Changes to an antibody Fv against a Eubacterium 3D domain-containing protein

The target was a 3D domain-containing protein from Eubacterium sp., with this sequence: MKKDNKTDKFKAKKKSKKKSKKKKQKKLIGNFKITAYCIHGRTASGTTTTANRTIAADPSVLPYGTEVVINGRTYVVEDTGGAIKNNRIDIYMSTYDEAIQWGVKNVDVYYAK

The starting Fv, numbered sequentially along each chain, was: VH: QVQLVQSGAEVKKPGSSVKVSCKASGGSFRYFPVSWVRQAPGQGLEWMGWIIAVLGRPNYAQKFQGRVIITADESSNTAYMELNSLKSEDTAVYYCAKIHSLIDPDDPNTVALFLDIWGQGTMVTVSS VL: DIVLTQTPLSLPVSLGDQASISCRSSQSLLYSNGNSYLHWYLQKPGQSPKLLIYKVSNRASGVPDRFSGSGSGTDFTLKISRVEAEDLGVYFCSQGDDDMVFTFGAGTKLELK

Here is the predicted structure of the unmutated complex.
Amino acid sequence: MKKDNKTDKFKAKKKSKKKSKKKKQKKLIGNFKITAYCIHGRTASGTTTTANRTIAADPSVLPYGTEVVINGRTYVVEDTGGAIKNNRIDIYMSTYDEAIQWGVKNVDVYYAK
Amino acid sequence: QVQLVQSGAEVKKPGSSVKVSCKASGGSFRYFPVSWVRQAPGQGLEWMGWIIAVLGRPNYAQKFQGRVIITADESSNTAYMELNSLKSEDTAVYYCAKIHSLIDPDDPNTVALFLDIWGQGTMVTVSS
Amino acid sequence: DIVLTQTPLSLPVSLGDQASISCRSSQSLLYSNGNSYLHWYLQKPGQSPKLLIYKVSNRASGVPDRFSGSGSGTDFTLKISRVEAEDLGVYFCSQGDDDMVFTFGAGTKLELK
């Protein structure tokens, strides 16, 4: 009478083997308190603030030029200041509205490698 | 609607220091740099330095390097300029001003930078 | 170092006159985008300076259309088509570079004859 309407996505069987592939782990640097700023100009390292690239960090923790991943996007440490110490990062954003929308987040940060 | 209100006039002796405050309302120093500019009596405007408060990063005009300290306190929304080793030629009105960064709509990699909001000024008189 | 030279340093006028103030830069302020980033401030007697014109020709909020700015590169002009009593004071040209270093002209005092 009543039949099961089942599309067999199975498979199952299969194959299995290919997924044991080793996966290169991203190297965790740590958890950082991350805010945003929208002040355009020359950075402390001599570059120009650039959206989707520039972050401010403590150079004793993350030297200038270090590439990091934050929420899936790669950034470069190019800026700093006396308020940016230890586990603090400030992401440069080109507009006030973007900086406000970011807010304050505690985020795991990885080397980009 | 940002407003900048500065501390009151001061009379100082040569060799002493002065610290002028600049409190913002209607906006946070987190989102704009503050510049300090002075004007000697009957003279023009002279840029002294700025601070990016959110980074805690100041920059000083070469003339004042070593004598000026510019700081900010985000919790009180107040910037400070301290000028040390005062001389009679430091007699001036000292202004804080908001640095506005206007992205050029024709070239988003370039901004126009100007001082759009000024404090009322603080007269500092240095006399022996 | 950029030097801004204003002429004249004193401009006596009668109310209703046209007035013209020149600002010359020691180095070109022209960017590859074709824009120059020169600004004008007005300091009325007993007051702090106020922004009048930004980016050569754009009037700040509340500035009447009798004020106009023009120029490019090294030569800039501020014009007042019909001077009114509230226009009296000292006019400064200024520029801010990518390091937020500001320079000012010496000022032009607009005063009654």

All structures and outcomes here were computed rather than measured, with each effect judged by comparing how predicted interfaces scored.

The first mutant, heavy-chain P33A + light-chain D98S, was predicted to be neutral. In CDR-H1, alanine still touched target I39, as proline had. In CDR-L3, serine kept the hydrogen bond to target R42, which ran between backbones and needed no particular side chain. Heavy-chain R30 lost its salt bridge to target D90, and heavy-chain Y31 its contact with target C38, at no evident net cost. The starting sequence remained the working design.

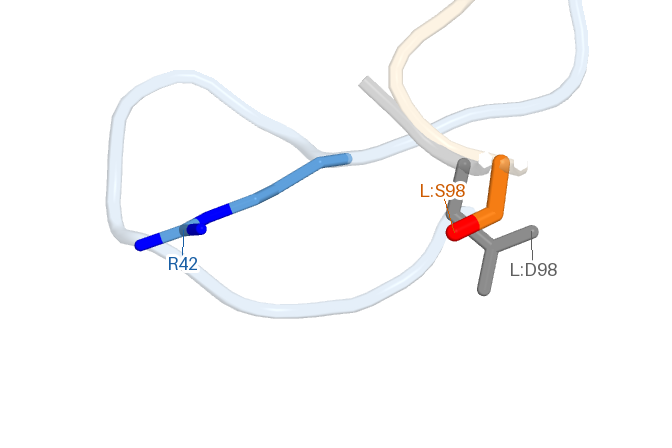
Light-chain D98S beside target R42, with the old side chain in gray, the new one in orange and target residues in blue. Dashes in these pictures mark polar contacts in a single prediction; some don't hold up in repeat predictions, and the text doesn't count them.

Heavy-chain L113Y was predicted to be beneficial. This CDR-H3 leucine had made no consistent contact with the target, whereas tyrosine formed a hydrogen bond to the backbone of target H40. Its longer reach and hydroxyl probably let it engage an exposed loop that leucine could not. The mutant became the working design.

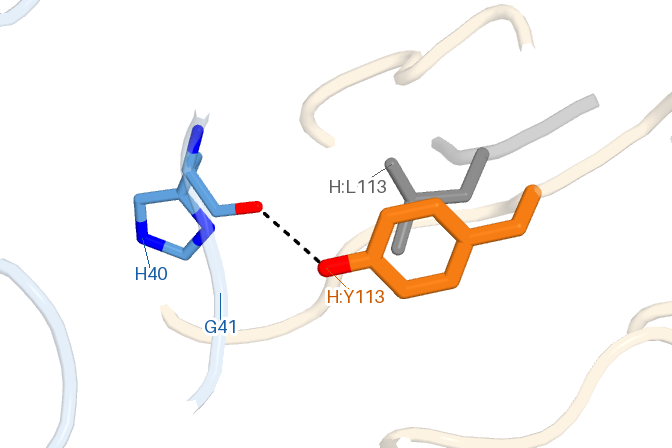
Heavy-chain L113Y with target H40 and G41.

Heavy-chain L102E + V111F, both in CDR-H3, gave a better predicted binder. Valine at 111 had reached only target H40, while phenylalanine also covered target G41 and T48, and heavy-chain N109 came into contact with T48 as well. A flat ring is well suited to lying over glycine, where the backbone is exposed. Position 102 had no lasting target contact as either residue. The contacts pointed to the phenylalanine, but an indirect contribution from the glutamate could not be excluded. Both changes were carried forward.

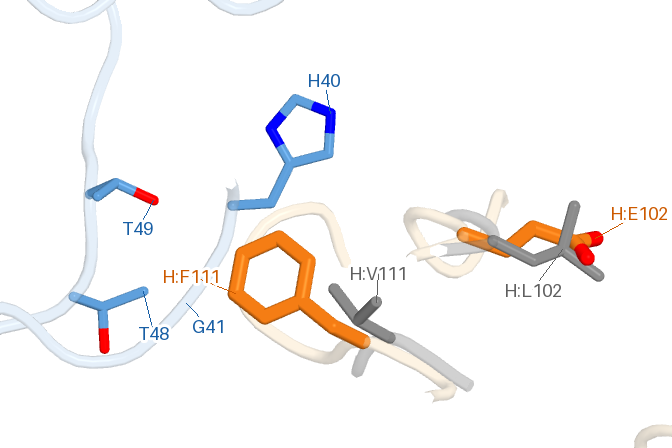
Heavy-chain V111F and L102E with target H40, G41, T48 and T49.

With heavy-chain L55W + Y113W, the Fv was predicted to bind far worse. In CDR-H2, L55 had nestled against target Y37 and I84 while its backbone bonded to target G82 and A83, and Y113 had supplied the bond to target H40. The mutant could not be placed reliably on the target. Tryptophan may have been too bulky at 55, or a poor stand-in for the tyrosine hydroxyl at 113. Neither change was kept.

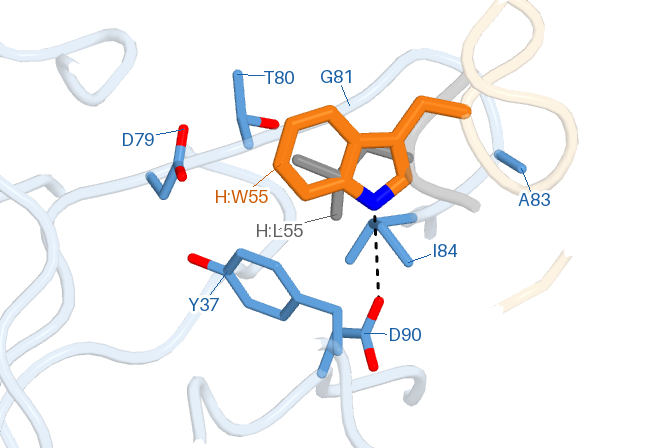
Heavy-chain L55W among target Y37, D79 to G81, A83, I84 and D90.

Heavy-chain R30S + Y31F, in CDR-H1, was predicted to be strongly deleterious. In the working design, R30 now made a hydrogen bond to the backbone of target A36, but the short serine only grazed target I39. Phenylalanine at 31 stayed against Y96 and I100 on the target helix while losing the tyrosine's contact with target C38. Either loss could have mattered, and the pair was discarded.

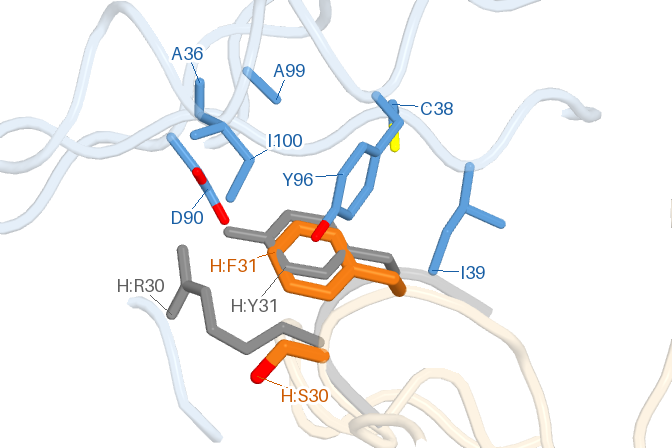
Heavy-chain Y31F and R30S with target A36, C38, I39, D90, Y96, A99 and I100.

Heavy-chain R57Q + Y113N was far inferior by the score. R57, in CDR-H2, had lain against target A44, formed a salt bridge with target D79 and donated a hydrogen bond to the backbone of target T80. Glutamine lacks the charge for that bridge, and asparagine at 113 was probably too short to reach target H40. No dependable binding mode emerged to separate the two effects, and the working design stood.

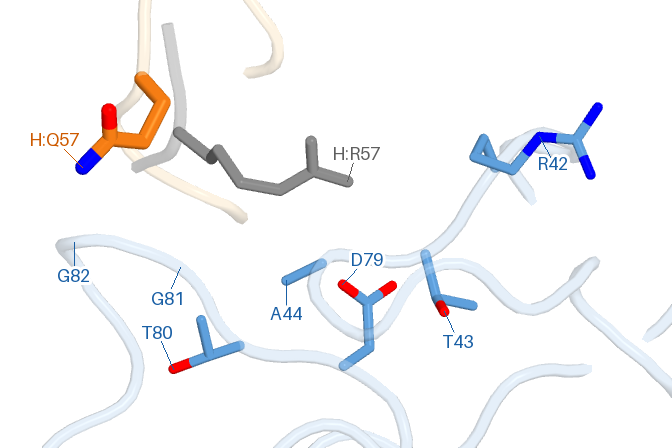
Heavy-chain R57Q near target R42 to A44 and D79 to G82.

Heavy-chain I52P + S101G made a much poorer predicted binder. I52, in CDR-H2, had formed a hydrophobic contact with target I39, while S101, in CDR-H3, only brushed target H40. The mutant's position on the target was uncertain. Proline restricts a backbone and glycine loosens it, so altered loop shapes were a plausible cause. The pair was dropped.

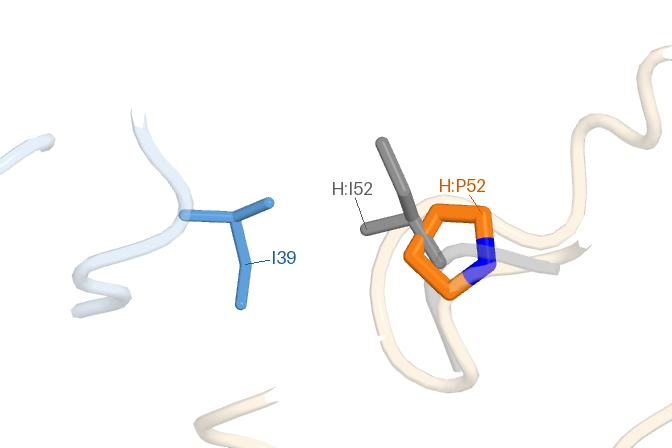
Heavy-chain I52P near target I39, with the mutant superimposed on the working design's pose.

Heavy-chain V54I + N109D was predicted to be harmful. Isoleucine kept the CDR-H2 valine's contact with target Y37 and also reached target D90, and aspartate at 109 still touched target T48. Heavy-chain R30, however, lost its bond to target A36. The extra methyl group might have crowded that corner, or the new charge might have been unwelcome in CDR-H3, but the contacts did not settle the matter. Neither was adopted.

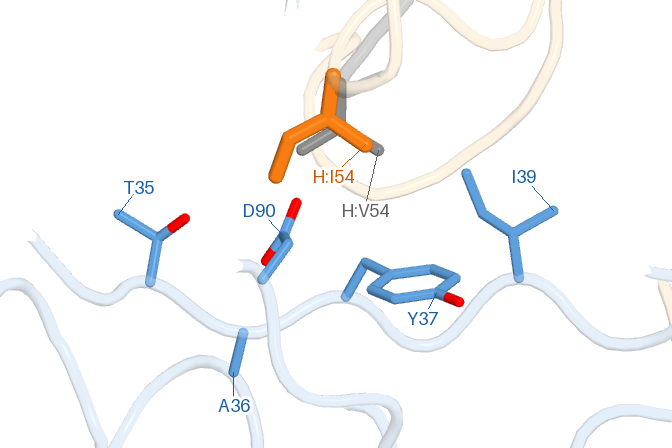
Heavy-chain V54I with target T35, A36, Y37, I39 and D90.

Light-chain D98S, now made alone, was predicted to be harmless. In this working design the aspartate formed a salt bridge with target R42, which serine replaced with a hydrogen bond. The charge was apparently dispensable, perhaps because light-chain D99 also paired with that arginine. With nothing gained, D98 stayed.

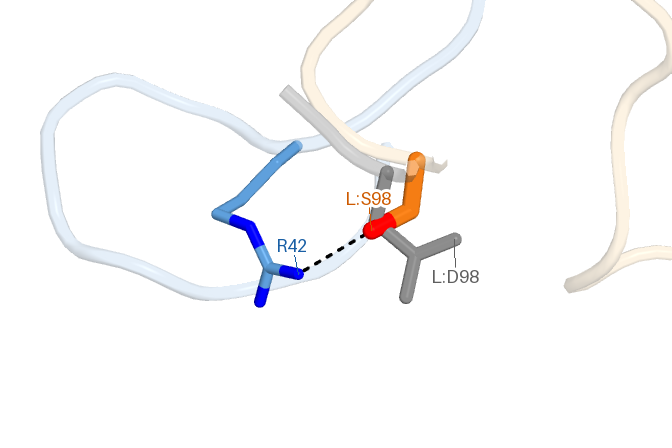
Light-chain D98S beside target R42.

Heavy-chain Y31F by itself was predicted to bind about as well as the working design. Phenylalanine preserved the contacts with target C38, Y96 and I100, suggesting that this largely hydrophobic patch needed the ring more than the hydroxyl. By inference, the large loss with heavy-chain R30S + Y31F came from removing the arginine, either alone or in that combination. Y31 was left in place.

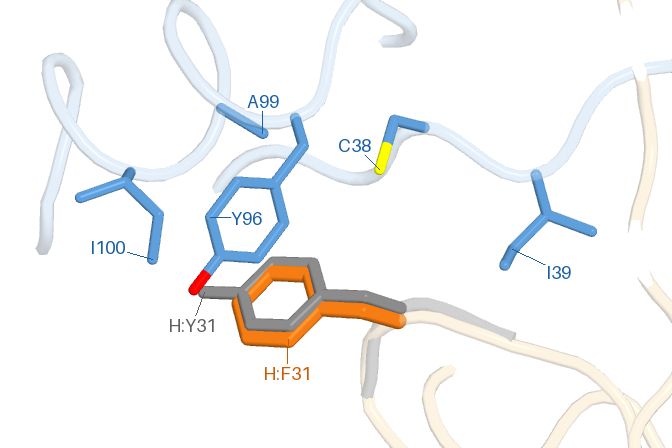
Heavy-chain Y31F with target C38, I39, Y96, A99 and I100.

Heavy-chain R57G was predicted to be highly deleterious. Glycine retained none of the arginine's interactions with target A44, D79 and T80, and the damage spread. Heavy-chain V54 left target Y37, heavy-chain G56 lost its backbone bond to target G82, and light-chain D99 no longer rested against target R42. Heavy-chain Y31 gained contact with target A99, but heavy-chain R30 came close to the like-charged target R88. This single change suggested that R57 anchored CDR-H2 and helped set the orientation of the whole Fv. The arginine was retained.

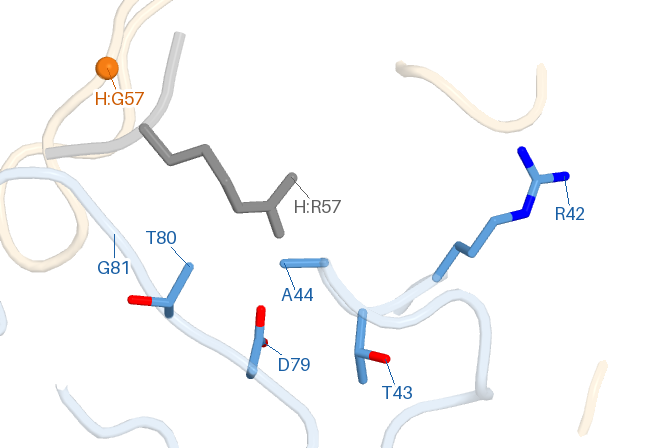
Heavy-chain R57G near target R42 to A44 and D79 to G81.

The heavy-chain R30K + P33F mutant was predicted to bind much worse. R30 had bonded to the backbone of target A36 and P33 had touched target I39, but the mutant yielded no trustworthy complex. Lysine keeps the charge without arginine's hydrogen-bonding geometry, and phenylalanine may not have fitted a site where proline and alanine had. Either could have been responsible, and both were set aside.

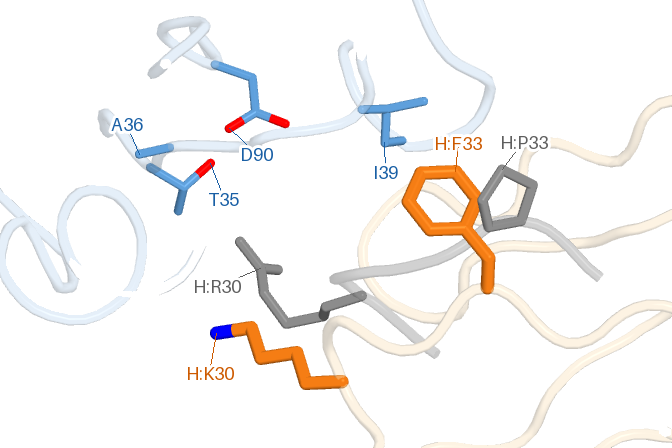
Heavy-chain R30K and P33F with target T35, A36, I39 and D90.

Heavy-chain R57P + light-chain D99K scored as far inferior. The pair removed the partners for the salt bridges to target D79 and R42, and the model found no convincing placement. Losing R57 had already been very costly alone, so the result said little about the lysine, although a positive charge facing target R42 would be expected to repel. The working design was unchanged.

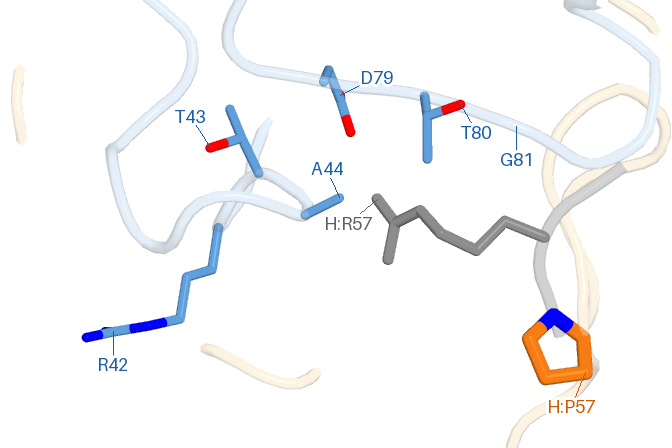
Heavy-chain R57P near target R42 to A44 and D79 to G81.

Heavy-chain I103R + N109G, in CDR-H3, was a poorer predicted binder. Isoleucine had leaned on target H40, whereas arginine found no stable partner, and glycine kept only a trace of the asparagine's contact with target T48. Heavy-chain F111 also came away from target G41 and T48. I103, N109 or both probably helped hold the loop so that this ring lay against the target. The changes were not kept.

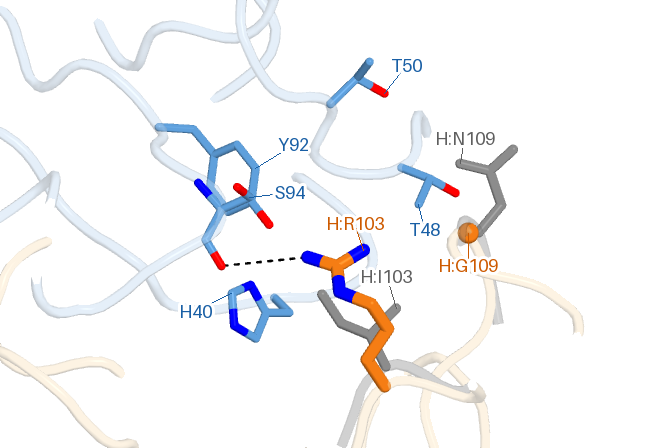
Heavy-chain I103R and N109G with target H40, T48, T50, Y92 and S94.

Heavy-chain F111V + Y113L, which restored the starting residues at both positions, was predicted to be deleterious. Valine again reached only target H40, leucine made no persistent contact, and heavy-chain N109 lost target T48. Since heavy-chain E102 was still present, it evidently could not sustain the earlier gains without the aromatic pair. F111 and Y113 stayed.

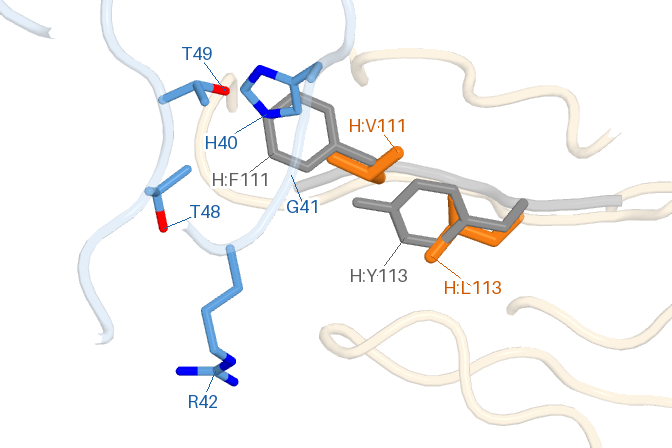
Heavy-chain F111V and Y113L with target H40, G41, R42, T48 and T49.

Heavy-chain Y31W + G56Y was predicted to be helpful. Tryptophan kept the contacts with target C38, Y96 and I100 and extended to A99, covering more of the target helix. In CDR-H2, tyrosine preserved the glycine's backbone bond to target G82 and added a side chain lying over target G82 and A83. Both rings plausibly buried more surface over small target residues, though their separate contributions were unknown. This mutant became the working design.

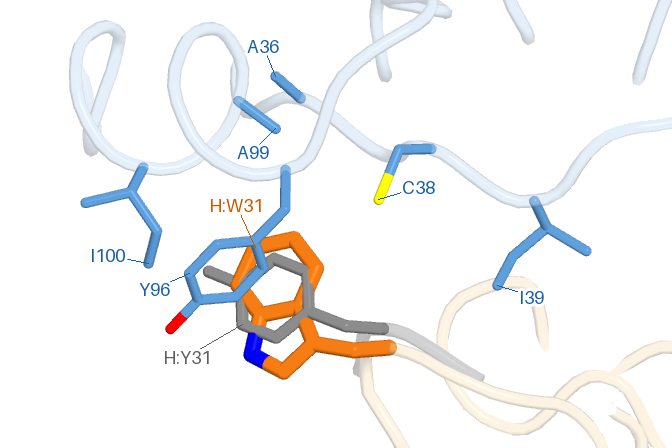
Heavy-chain Y31W with target A36, C38, I39, Y96, A99 and I100.

Heavy-chain V54P + light-chain D99V was predicted to bind worse. Proline touched target I39 in place of Y37, and valine at 99 stayed against target R42 but could not form the salt bridge. The shifted CDR-H2 contact, the lost charge pair or both could have explained the decline, and the mutant was rejected.

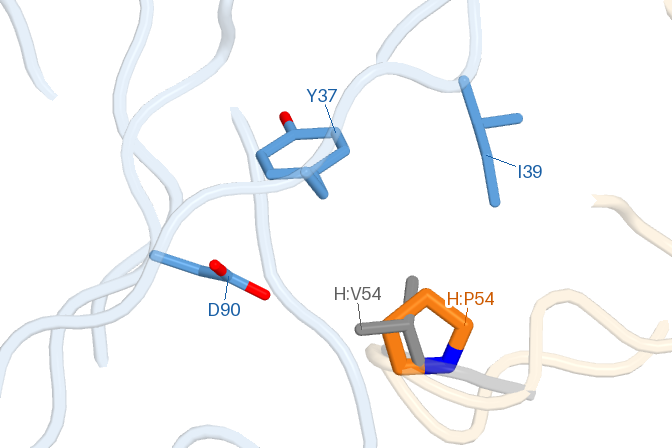
Heavy-chain V54P with target Y37, I39 and D90.

The best design overall carried heavy-chain Y31W + G56Y + L102E + V111F + L113Y on an unchanged light chain. It was a far better predicted binder than the starting Fv, and its interface was modelled with confidence.

Its sequence was: VH: QVQLVQSGAEVKKPGSSVKVSCKASGGSFRWFPVSWVRQAPGQGLEWMGWIIAVLYRPNYAQKFQGRVIITADESSNTAYMELNSLKSEDTAVYYCAKIHSEIDPDDPNTFAYFLDIWGQGTMVTVSS VL: DIVLTQTPLSLPVSLGDQASISCRSSQSLLYSNGNSYLHWYLQKPGQSPKLLIYKVSNRASGVPDRFSGSGSGTDFTLKISRVEAEDLGVYFCSQGDDDMVFTFGAGTKLELK

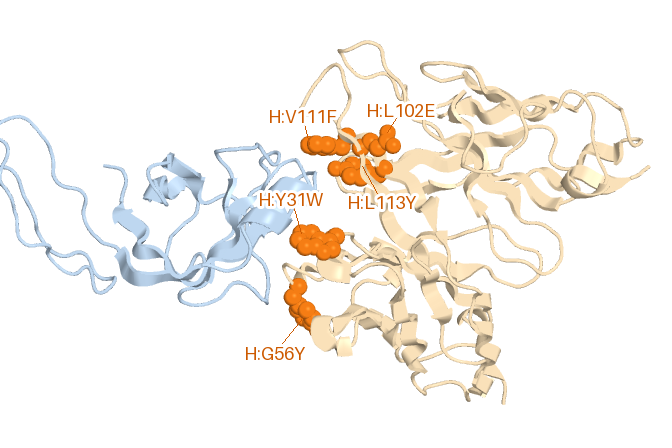
The whole final complex, with the target in pale blue, the binder in pale orange and side chains that differ from the start as orange spheres.

Against this target, the predictions favored a binder anchored through CDR-H2. The clearest requirement was arginine at heavy-chain 57, pairing with target D79 and the T80 backbone. Beside it, heavy-chain I52, V54 and L55 offered modest aliphatic side chains to target I39, Y37 and I84, while the backbone at 55 and 56 bonded to the target's G82 and A83. Arginine also appeared to be preferred at heavy-chain 30, as was a small residue at heavy-chain 33.

Around that core, the predictions favored aromatic rings: at heavy-chain 31 against target C38 and the Y96 to I100 helix, at 56 over target G82 and A83, and at 111 across target H40, G41 and T48, apparently supported by heavy-chain I103 and N109. Tyrosine at heavy-chain 113, bonded to the target H40 backbone, was the one gain shown by a single change. An acid at light-chain 99 suited target R42, while light-chain 98 tolerated serine.

Above all, the predictions argued against removing heavy-chain R57. More tentatively, since these changes came only in pairs, they disfavored replacing heavy-chain R30 or light-chain D99, putting proline into CDR-H2 or glycine into CDR-H3, and placing bulky rings at heavy-chain 33 or 55.